# Reading a minibinder interface, trial by trial

The target is an SGNH hydrolase-type esterase domain-containing protein from unclassified Candidatus Peregrinibacteria.

Target sequence: MEPITYMPIGDSYTIGTGVTPEESWPVLLTEDLRKQGIPIALGYNPAVNGWTVGAAIEGELPYMELEHPTFSTLLIGANDVYRGIGTSLFRNRLRRLMDDMLKVLQNKNRLLVITIPNFAVAPSIANPDFIPKIEEYNGIIRDEAIKRGLTVLDLFGPTTAFAPEDYAEDGLHFSPIGHRKLETIIGPVAKELVAK

Starting binder, 91 residues: DDDDDDEPFTEEQIQEIIREKAPKLQRYLRRMGSTADAEEVIREVLETGKGVVLPSKDPKRPFVIFYRRDDKALKAKLRGADGYSNTVEEL

In silico complex, binder last:
Amino acid sequence: MEPITYMPIGDSYTIGTGVTPEESWPVLLTEDLRKQGIPIALGYNPAVNGWTVGAAIEGELPYMELEHPTFSTLLIGANDVYRGIGTSLFRNRLRRLMDDMLKVLQNKNRLLVITIPNFAVAPSIANPDFIPKIEEYNGIIRDEAIKRGLTVLDLFGPTTAFAPEDYAEDGLHFSPIGHRKLETIIGPVAKELVAK
Amino acid sequence: DDDDDDEPFTEEQIQEIIREKAPKLQRYLRRMGSTADAEEVIREVLETGKGVVLPSKDPKRPFVIFYRRDDKALKAKLRGADGYSNTVEEL
Repeated sequence: MEPITYMPIGDSYTIGTGVTPEESWPVLLTEDLRKQGIPIALGYNPAVNGWTVGAAIEGELPYMELEHPTFSTLLIGANDVYRGIGTSLFRNRLRRLMDDMLKVLQNKNRLLVITIPNFAVAPSIANPDFIPKIEEYNGIIRDEAIKRGLTVLDLFGPTTAFAPEDYAEDGLHFSPIGHRKLETIIGPVAKELVAK
Repeated sequence: DDDDDDEPFTEEQIQEIIREKAPKLQRYLRRMGSTADAEEVIREVLETGKGVVLPSKDPKRPFVIFYRRDDKALKAKLRGADGYSNTVEEL
């Protein structure tokens, strides 16, 4: 298996707001895949707290174009929902982001798309009005990923069942335990994907 | 500011932003040891909608990205050497 350089694209969930870098799920994923003999290294993590799809195009995608990673995860959109970015603009930006990421990766089996976690049930949010909004935006994410033949991993379902210990002190972002749970879900899918 | 911030900038808008921002950006680039042209950086950010990444001479922050956010301010993000820490400055 040729070496894999991993660059995740995302927001607070990906940079690990509320935890140390070593506790974040992209670092945990890289460590676990390496322990399983996959020649993967995590490059720069360009994800930024609070970023939307538009912000990722402007401030994360250039790092992909500079460093040419061979594997990426895409976990973005929670901030688009929270800030009320319209679905047409969200879809158009998501198309551009996915297409430009694929131009760098040049392999559909090197981009893992991850749905928006259910932040509606997070203790500091606790607002069920967000549920149909998150589901609508996750529908758009799935649609655009499917059109491109991309693998989609759902985090909405699993994070609906997260317990209080899975949240950091801010009651929104995930604790070290929560990040490990995310990685336990992501790891098997990422492993299978990069083997293709 | 409007809901469709994906509309391209006109040449007049680009020139106005260059007049406003290029002097401070050029001084910034000079301090970080870059030979990049501030007007070209600004134009590229505005025309492509993508940030411009340049190396920094600060070993603790090896890269700086110049980008425009939704609020249309030009910003620099300095990437920490650990790959996680960063500082954002408005230009």

The binder lays its strands across target W51, P62, Y63 and L66, while its acidic N-terminal tail reaches target L89 and R93. All structures and outcomes here come from prediction, not experiment. Each trial is compared with the working design, the best so far. Replacements are always in the binder.

## 1. I65K, Y67F, Y84F

Strand residue I65 rests on target G59, P62 and Y63, and Y67 on target W51. Loop residue Y84 touches target I15 and P21. The predicted effect is strongly unfavorable. No reliable pose emerges. Putting lysine's charge into a nonpolar contact may be costly, but the replacements cannot be separated.

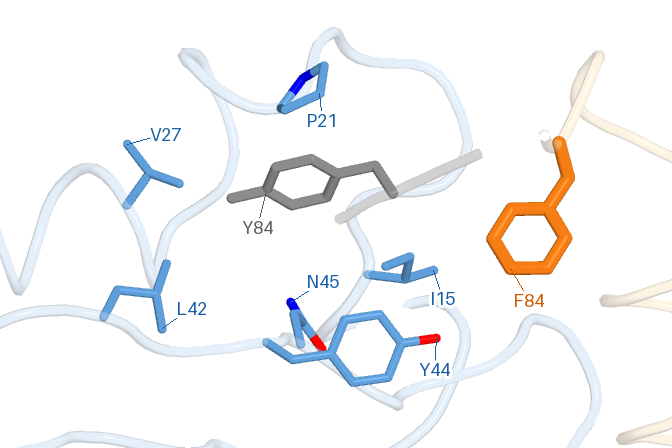
Y84F overlaid on the earlier pose near target I15 and P21, with the old side chain gray, the new one orange and target residues blue. Throughout, dashed lines are the polar contacts of just the one model drawn; the text goes by what most predictions agree on, which may be fewer bonds.

## 2. F66L

F66, in the second strand, has no steady contact with the target. The variant's predicted affinity is far lower. Its placement becomes uncertain, which the contacts do not explain.

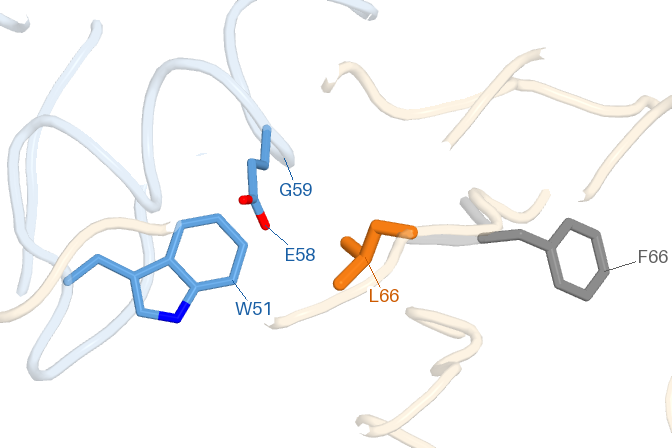
F66L overlaid on the earlier pose near target W51, E58 and G59.

## 3. K50F, F63W

Loop residue K50 lies against target L61 and forms salt bridges with target E65 and D100. Strand residue F63 touches target L66. The pair makes the modelled binder much less sticky. No dependable pose remains. Phenylalanine cannot pair with acids, a plausible cost, though the bulkier tryptophan may contribute.

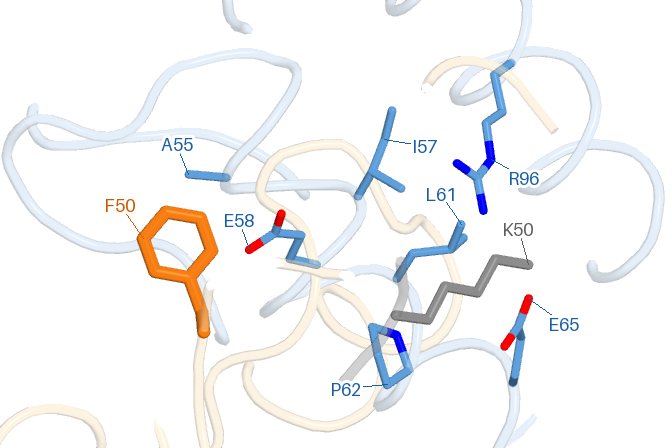
K50F overlaid on the earlier pose near target L61, E65 and R96.

## 4. R79W

R79, in the third strand, leans on target Y44. In the prediction, this variant far outperforms the working design and replaces it.

W79 still meets target Y44, but the whole binder shifts. Binder V64 now touches target Y63 and binder F66 reaches target W51, while binder I65 leaves target G59 and P62. An uncharged ring may suit this aromatic patch better than arginine, although the gain could come from the broader rearrangement.

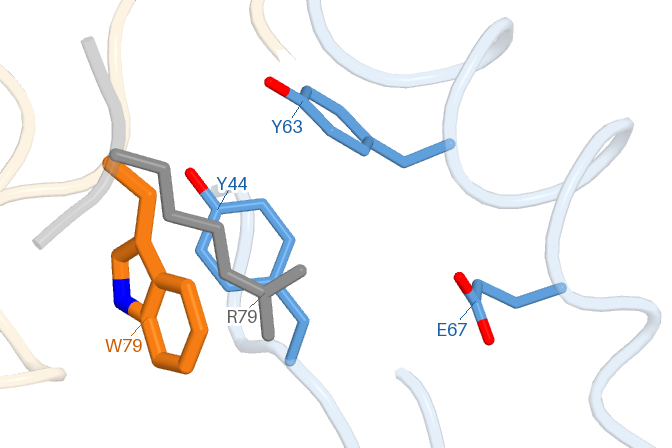
R79W beside target Y44, Y63 and E67.

## 5. D4E, F66L

Tail residue D4 grazes target S88, L89 and N92, and F66 now sits on target W51 and E58. The variant is predicted to bind more strongly, and both replacements carry forward.

E4 packs against target L89 and makes backbone hydrogen bonds with it and target N92, perhaps helped by its extra length. L66 keeps phenylalanine's partners. Neither replacement earns separate credit, but notice that F66L, so damaging in trial 2, is accommodated in this shifted setting.

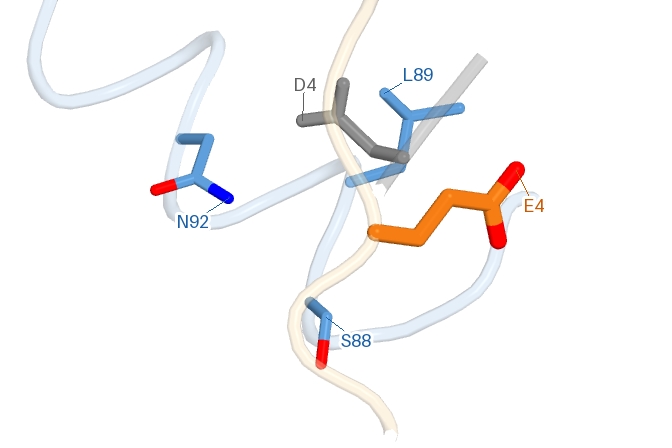
D4E beside target S88, L89 and N92.

## 6. G51P

Loop residue G51 makes a backbone-to-backbone hydrogen bond with target E58. The computed effect on binding is severely unfavorable. The variant has no convincing pose. Proline lacks an amide hydrogen and restricts the backbone, so it probably cannot reproduce glycine's close approach.

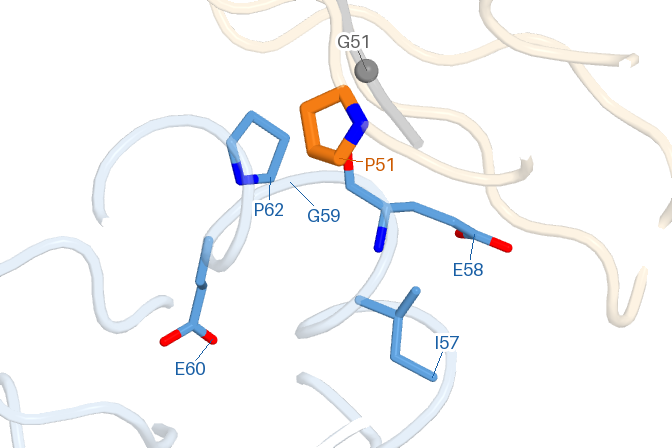
G51P overlaid on the earlier pose near target I57, E58 and P62.

## 7. E4D, G51P

E4 holds the tail against target L89 and N92, while G51 bonds to the backbone of target E58. Modelled affinity is much lower. Again no pose is trustworthy. G51P alone does this, so we learn little about E4D.

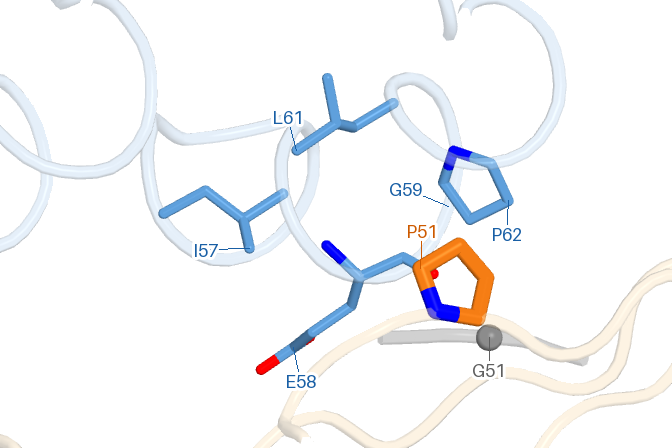
G51P overlaid on the earlier pose near target E58, G59 and L61.

## 8. P59G, K77L, W79P

Loop residue P59 makes no lasting target contact. In the third strand, K77 hydrogen-bonds to target Y44 and P46 and touches target V48, W51 and Y63; W79 covers target Y44 and Y63. The set makes the binder stickier in the prediction, and this becomes the working design.

L77 retains only target Y63, P79 keeps both tyrosines, and G59 stays clear. Binder R61 now packs against those tyrosines and forms a salt bridge with target E67. Smaller side chains and a freer loop may let it settle there, though no replacement is isolated.

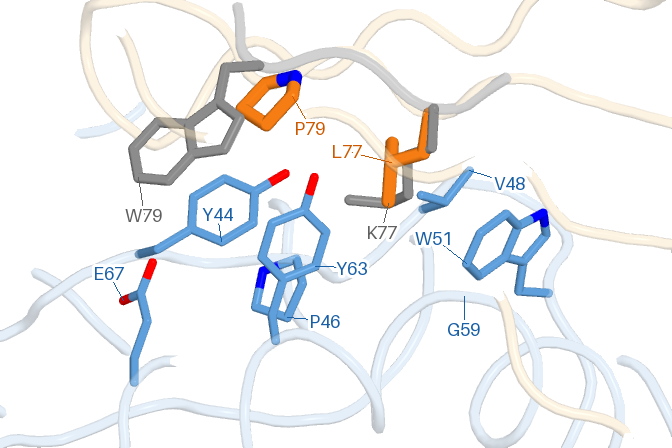
K77L and W79P near target Y44, V48, W51 and Y63.

## 9. Y67F, R69H

Strand residue Y67 only brushes target E58. Loop residue R69 makes a backbone hydrogen bond with that glutamate and lies near the like-charged target R93. The variant underperforms the working design in predicted binding.

H69 still hydrogen-bonds to target E58, and F67 remains peripheral. Binder E4 and D5, however, both leave target N92. The disturbed tail may outweigh any relief of charge repulsion.

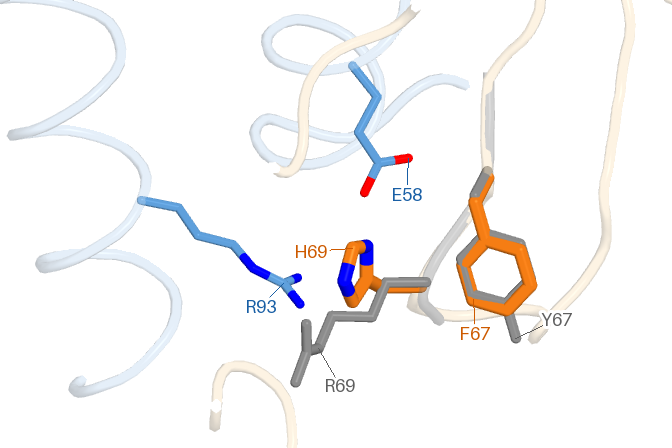
R69H and Y67F near target E58 and R93.

## 10. D6E, R61F, R68P

Tail residue D6 pairs with target R93, and R61 spans target Y44, Y63 and E67. Strand residue R68 touches target A55 and pairs with target E58. The variant is expected to bind far more weakly. Its pose is unresolved. Removing both arginines' salt bridges and putting proline in a strand are plausible causes.

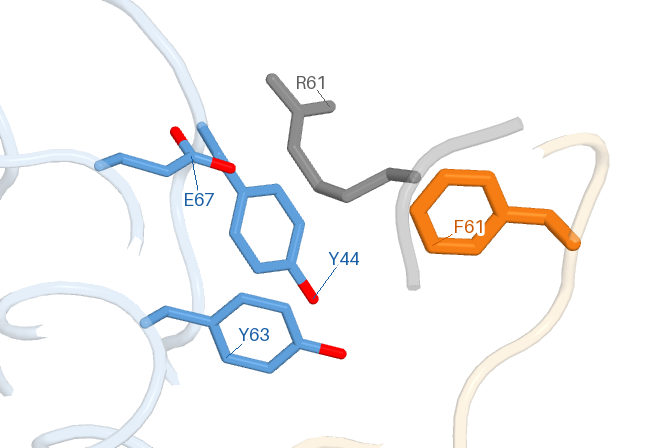
R61F overlaid on the earlier pose near target Y44, Y63 and E67.

## 11. P62G, D70V, L77Y

Binder P62, in a loop, touches target L66 and makes a backbone hydrogen bond with target Y63. D70 pairs with target R93, and L77 touches target Y63. The predicted result is strongly unfavorable.

Y77 gains hydrogen bonds and broad packing, including against target W51, but binder L66 loses that tryptophan. G62 leaves target L66, and V70 loses the salt bridge. Extra contacts at one position apparently cannot offset losses elsewhere.

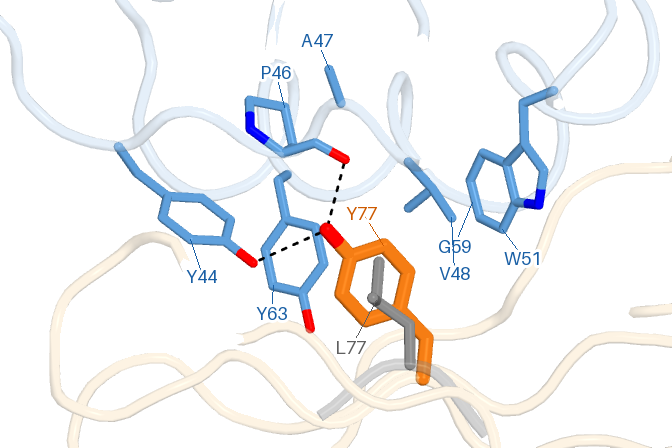
L77Y among target Y44, P46, V48, W51 and Y63.

## 12. R61P, L66F, R68D

R61 and R68 pair with target E67 and E58, respectively, and binder L66 rests on target W51 and E58. Computed affinity is lower.

F66 adds target G59 to its partners, but P61 and D68 both disengage. The lost salt bridges are a likely cost, especially with an acid now placed near target E58.

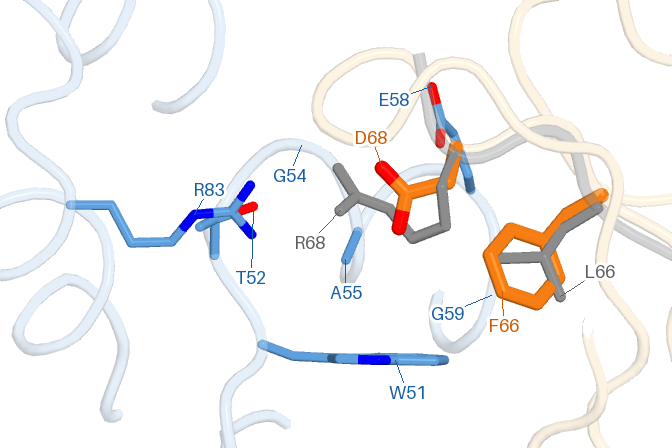
L66F and R68D near target W51, A55, E58 and R83.

## 13. G51P, Y84R, T87S

G51 bonds to target E58, and Y84 now lies across target P21, V27, L42 and N45. T87, in the fourth strand, has no consistent partner. These replacements leave the modelled binder far less sticky.

P51 touches target E58 and P62 without the backbone bond, and neighboring binder K50 loses both salt bridges. R84 keeps only target P21; S87 remains unengaged. Given trial 6, proline is the leading suspect.

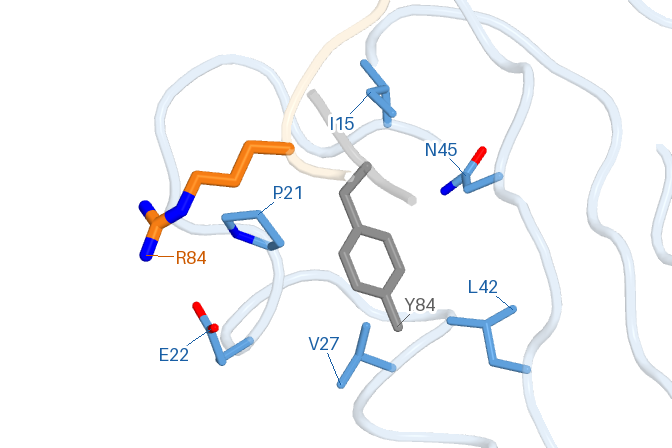
Y84R near target P21, V27, L42 and N45.

## 14. Y84A

Y84 spreads its ring over target P21, V27, L42 and N45. In predicted binding, the variant roughly matches the working design, which stays in place.

A84 barely reaches target P21, and binder G83 loses its backbone bond to target N45. The tyrosine's packing therefore seems dispensable, despite its extent.

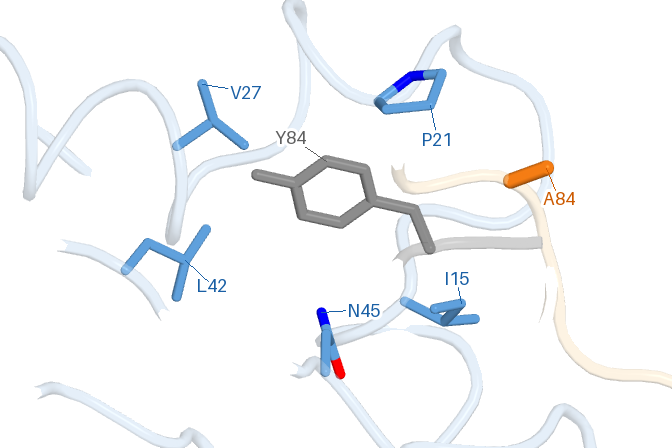
Y84A near target I15, P21, V27 and L42.

## 15. E4N, D70Y, N86H

E4 contacts target S88, L89 and N92, and D70 pairs with target R93. N86, in the fourth strand, hydrogen-bonds to target Y44 and the backbone of target N45 and A47. The variant is predicted to bind much more weakly.

N4 disengages, and Y70 trades the salt bridge for packing on target R83. H86 touches target V48 but keeps only the bond to target A47. Several polar anchors weaken together, so the cost may be shared.

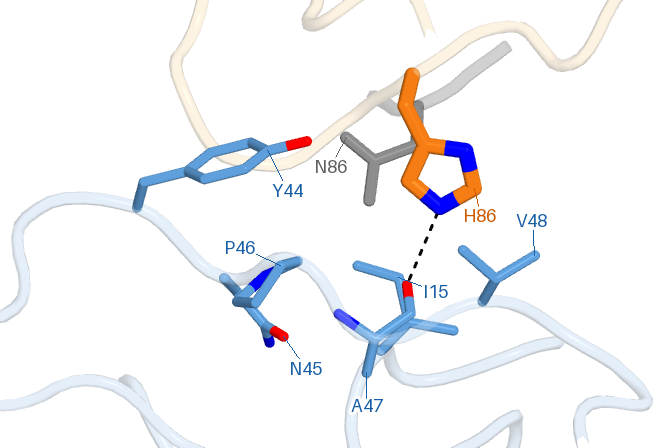
N86H near target Y44, N45, A47 and V48.

## 16. D6Y, P79F, N86A

D6 pairs with target R93, P79 sits on target Y44 and Y63, and N86 hydrogen-bonds along target Y44, N45 and A47. The computed effect is again heavily unfavorable.

F79 adds contact with target P46, but Y6 merely skims target R96 and A86 loses its partners. The missing polar interactions probably matter more than the added packing.

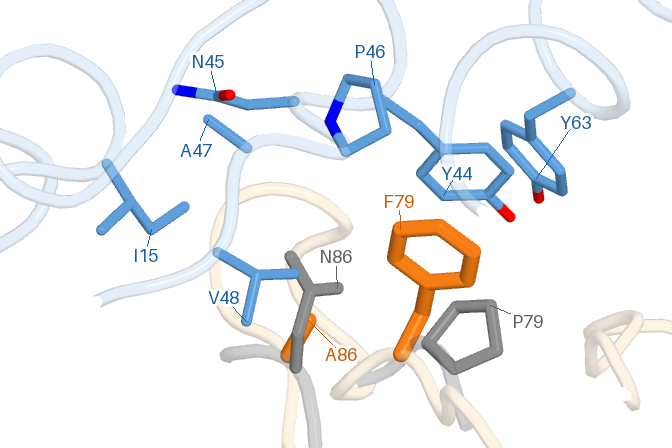
N86A and P79F near target Y44, N45, P46 and Y63.

## What this target wants

The best design comes from trial 8 and carries D4E, P59G, F66L, K77L and R79P. Its modelled interface is confident, and its predicted binding is far better than the starting design's.

Final sequence: DDDEDDEPFTEEQIQEIIREKAPKLQRYLRRMGSTADAEEVIREVLETGKGVVLPSKDGKRPFVILYRRDDKALKALLPGADGYSNTVEEL

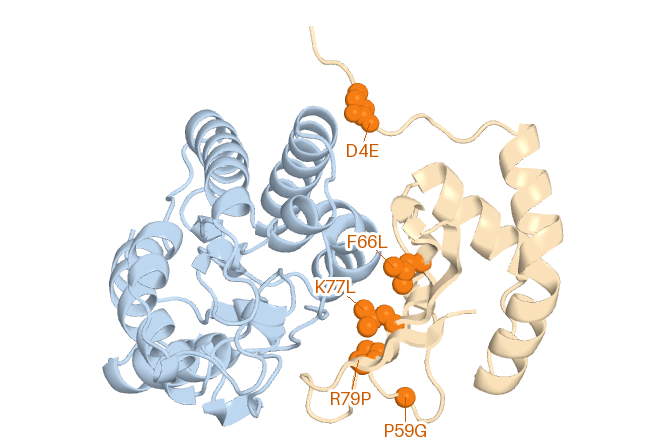
The final complex, with the target pale blue, the binder pale orange and side chains that differ from the start as orange spheres.

The predictions favor uncharged packing on the target's exposed aromatics: binder L77 and P79 at the target Y44 and Y63 patch, and binder L66 on target W51. They also favor glycine at binder position 51, bonded to the backbone of target E58.

Around these, the favored design matches charges. Binder K50 meets target E65 and D100, binder R61 meets target E67, and binder R68 meets target E58, while binder D6 and D70 face target R93. Binder E4 holds the tail near target L89 and N92, and binder N86 supplies a small amide for the target loop from Y44 to A47. Most of these preferences rest on combined replacements and remain tentative.

The predictions argue against proline at binder position 51 and against trading salt bridges or hydrogen bonds for bulk. Binder position 84, by contrast, seems not to need a large side chain.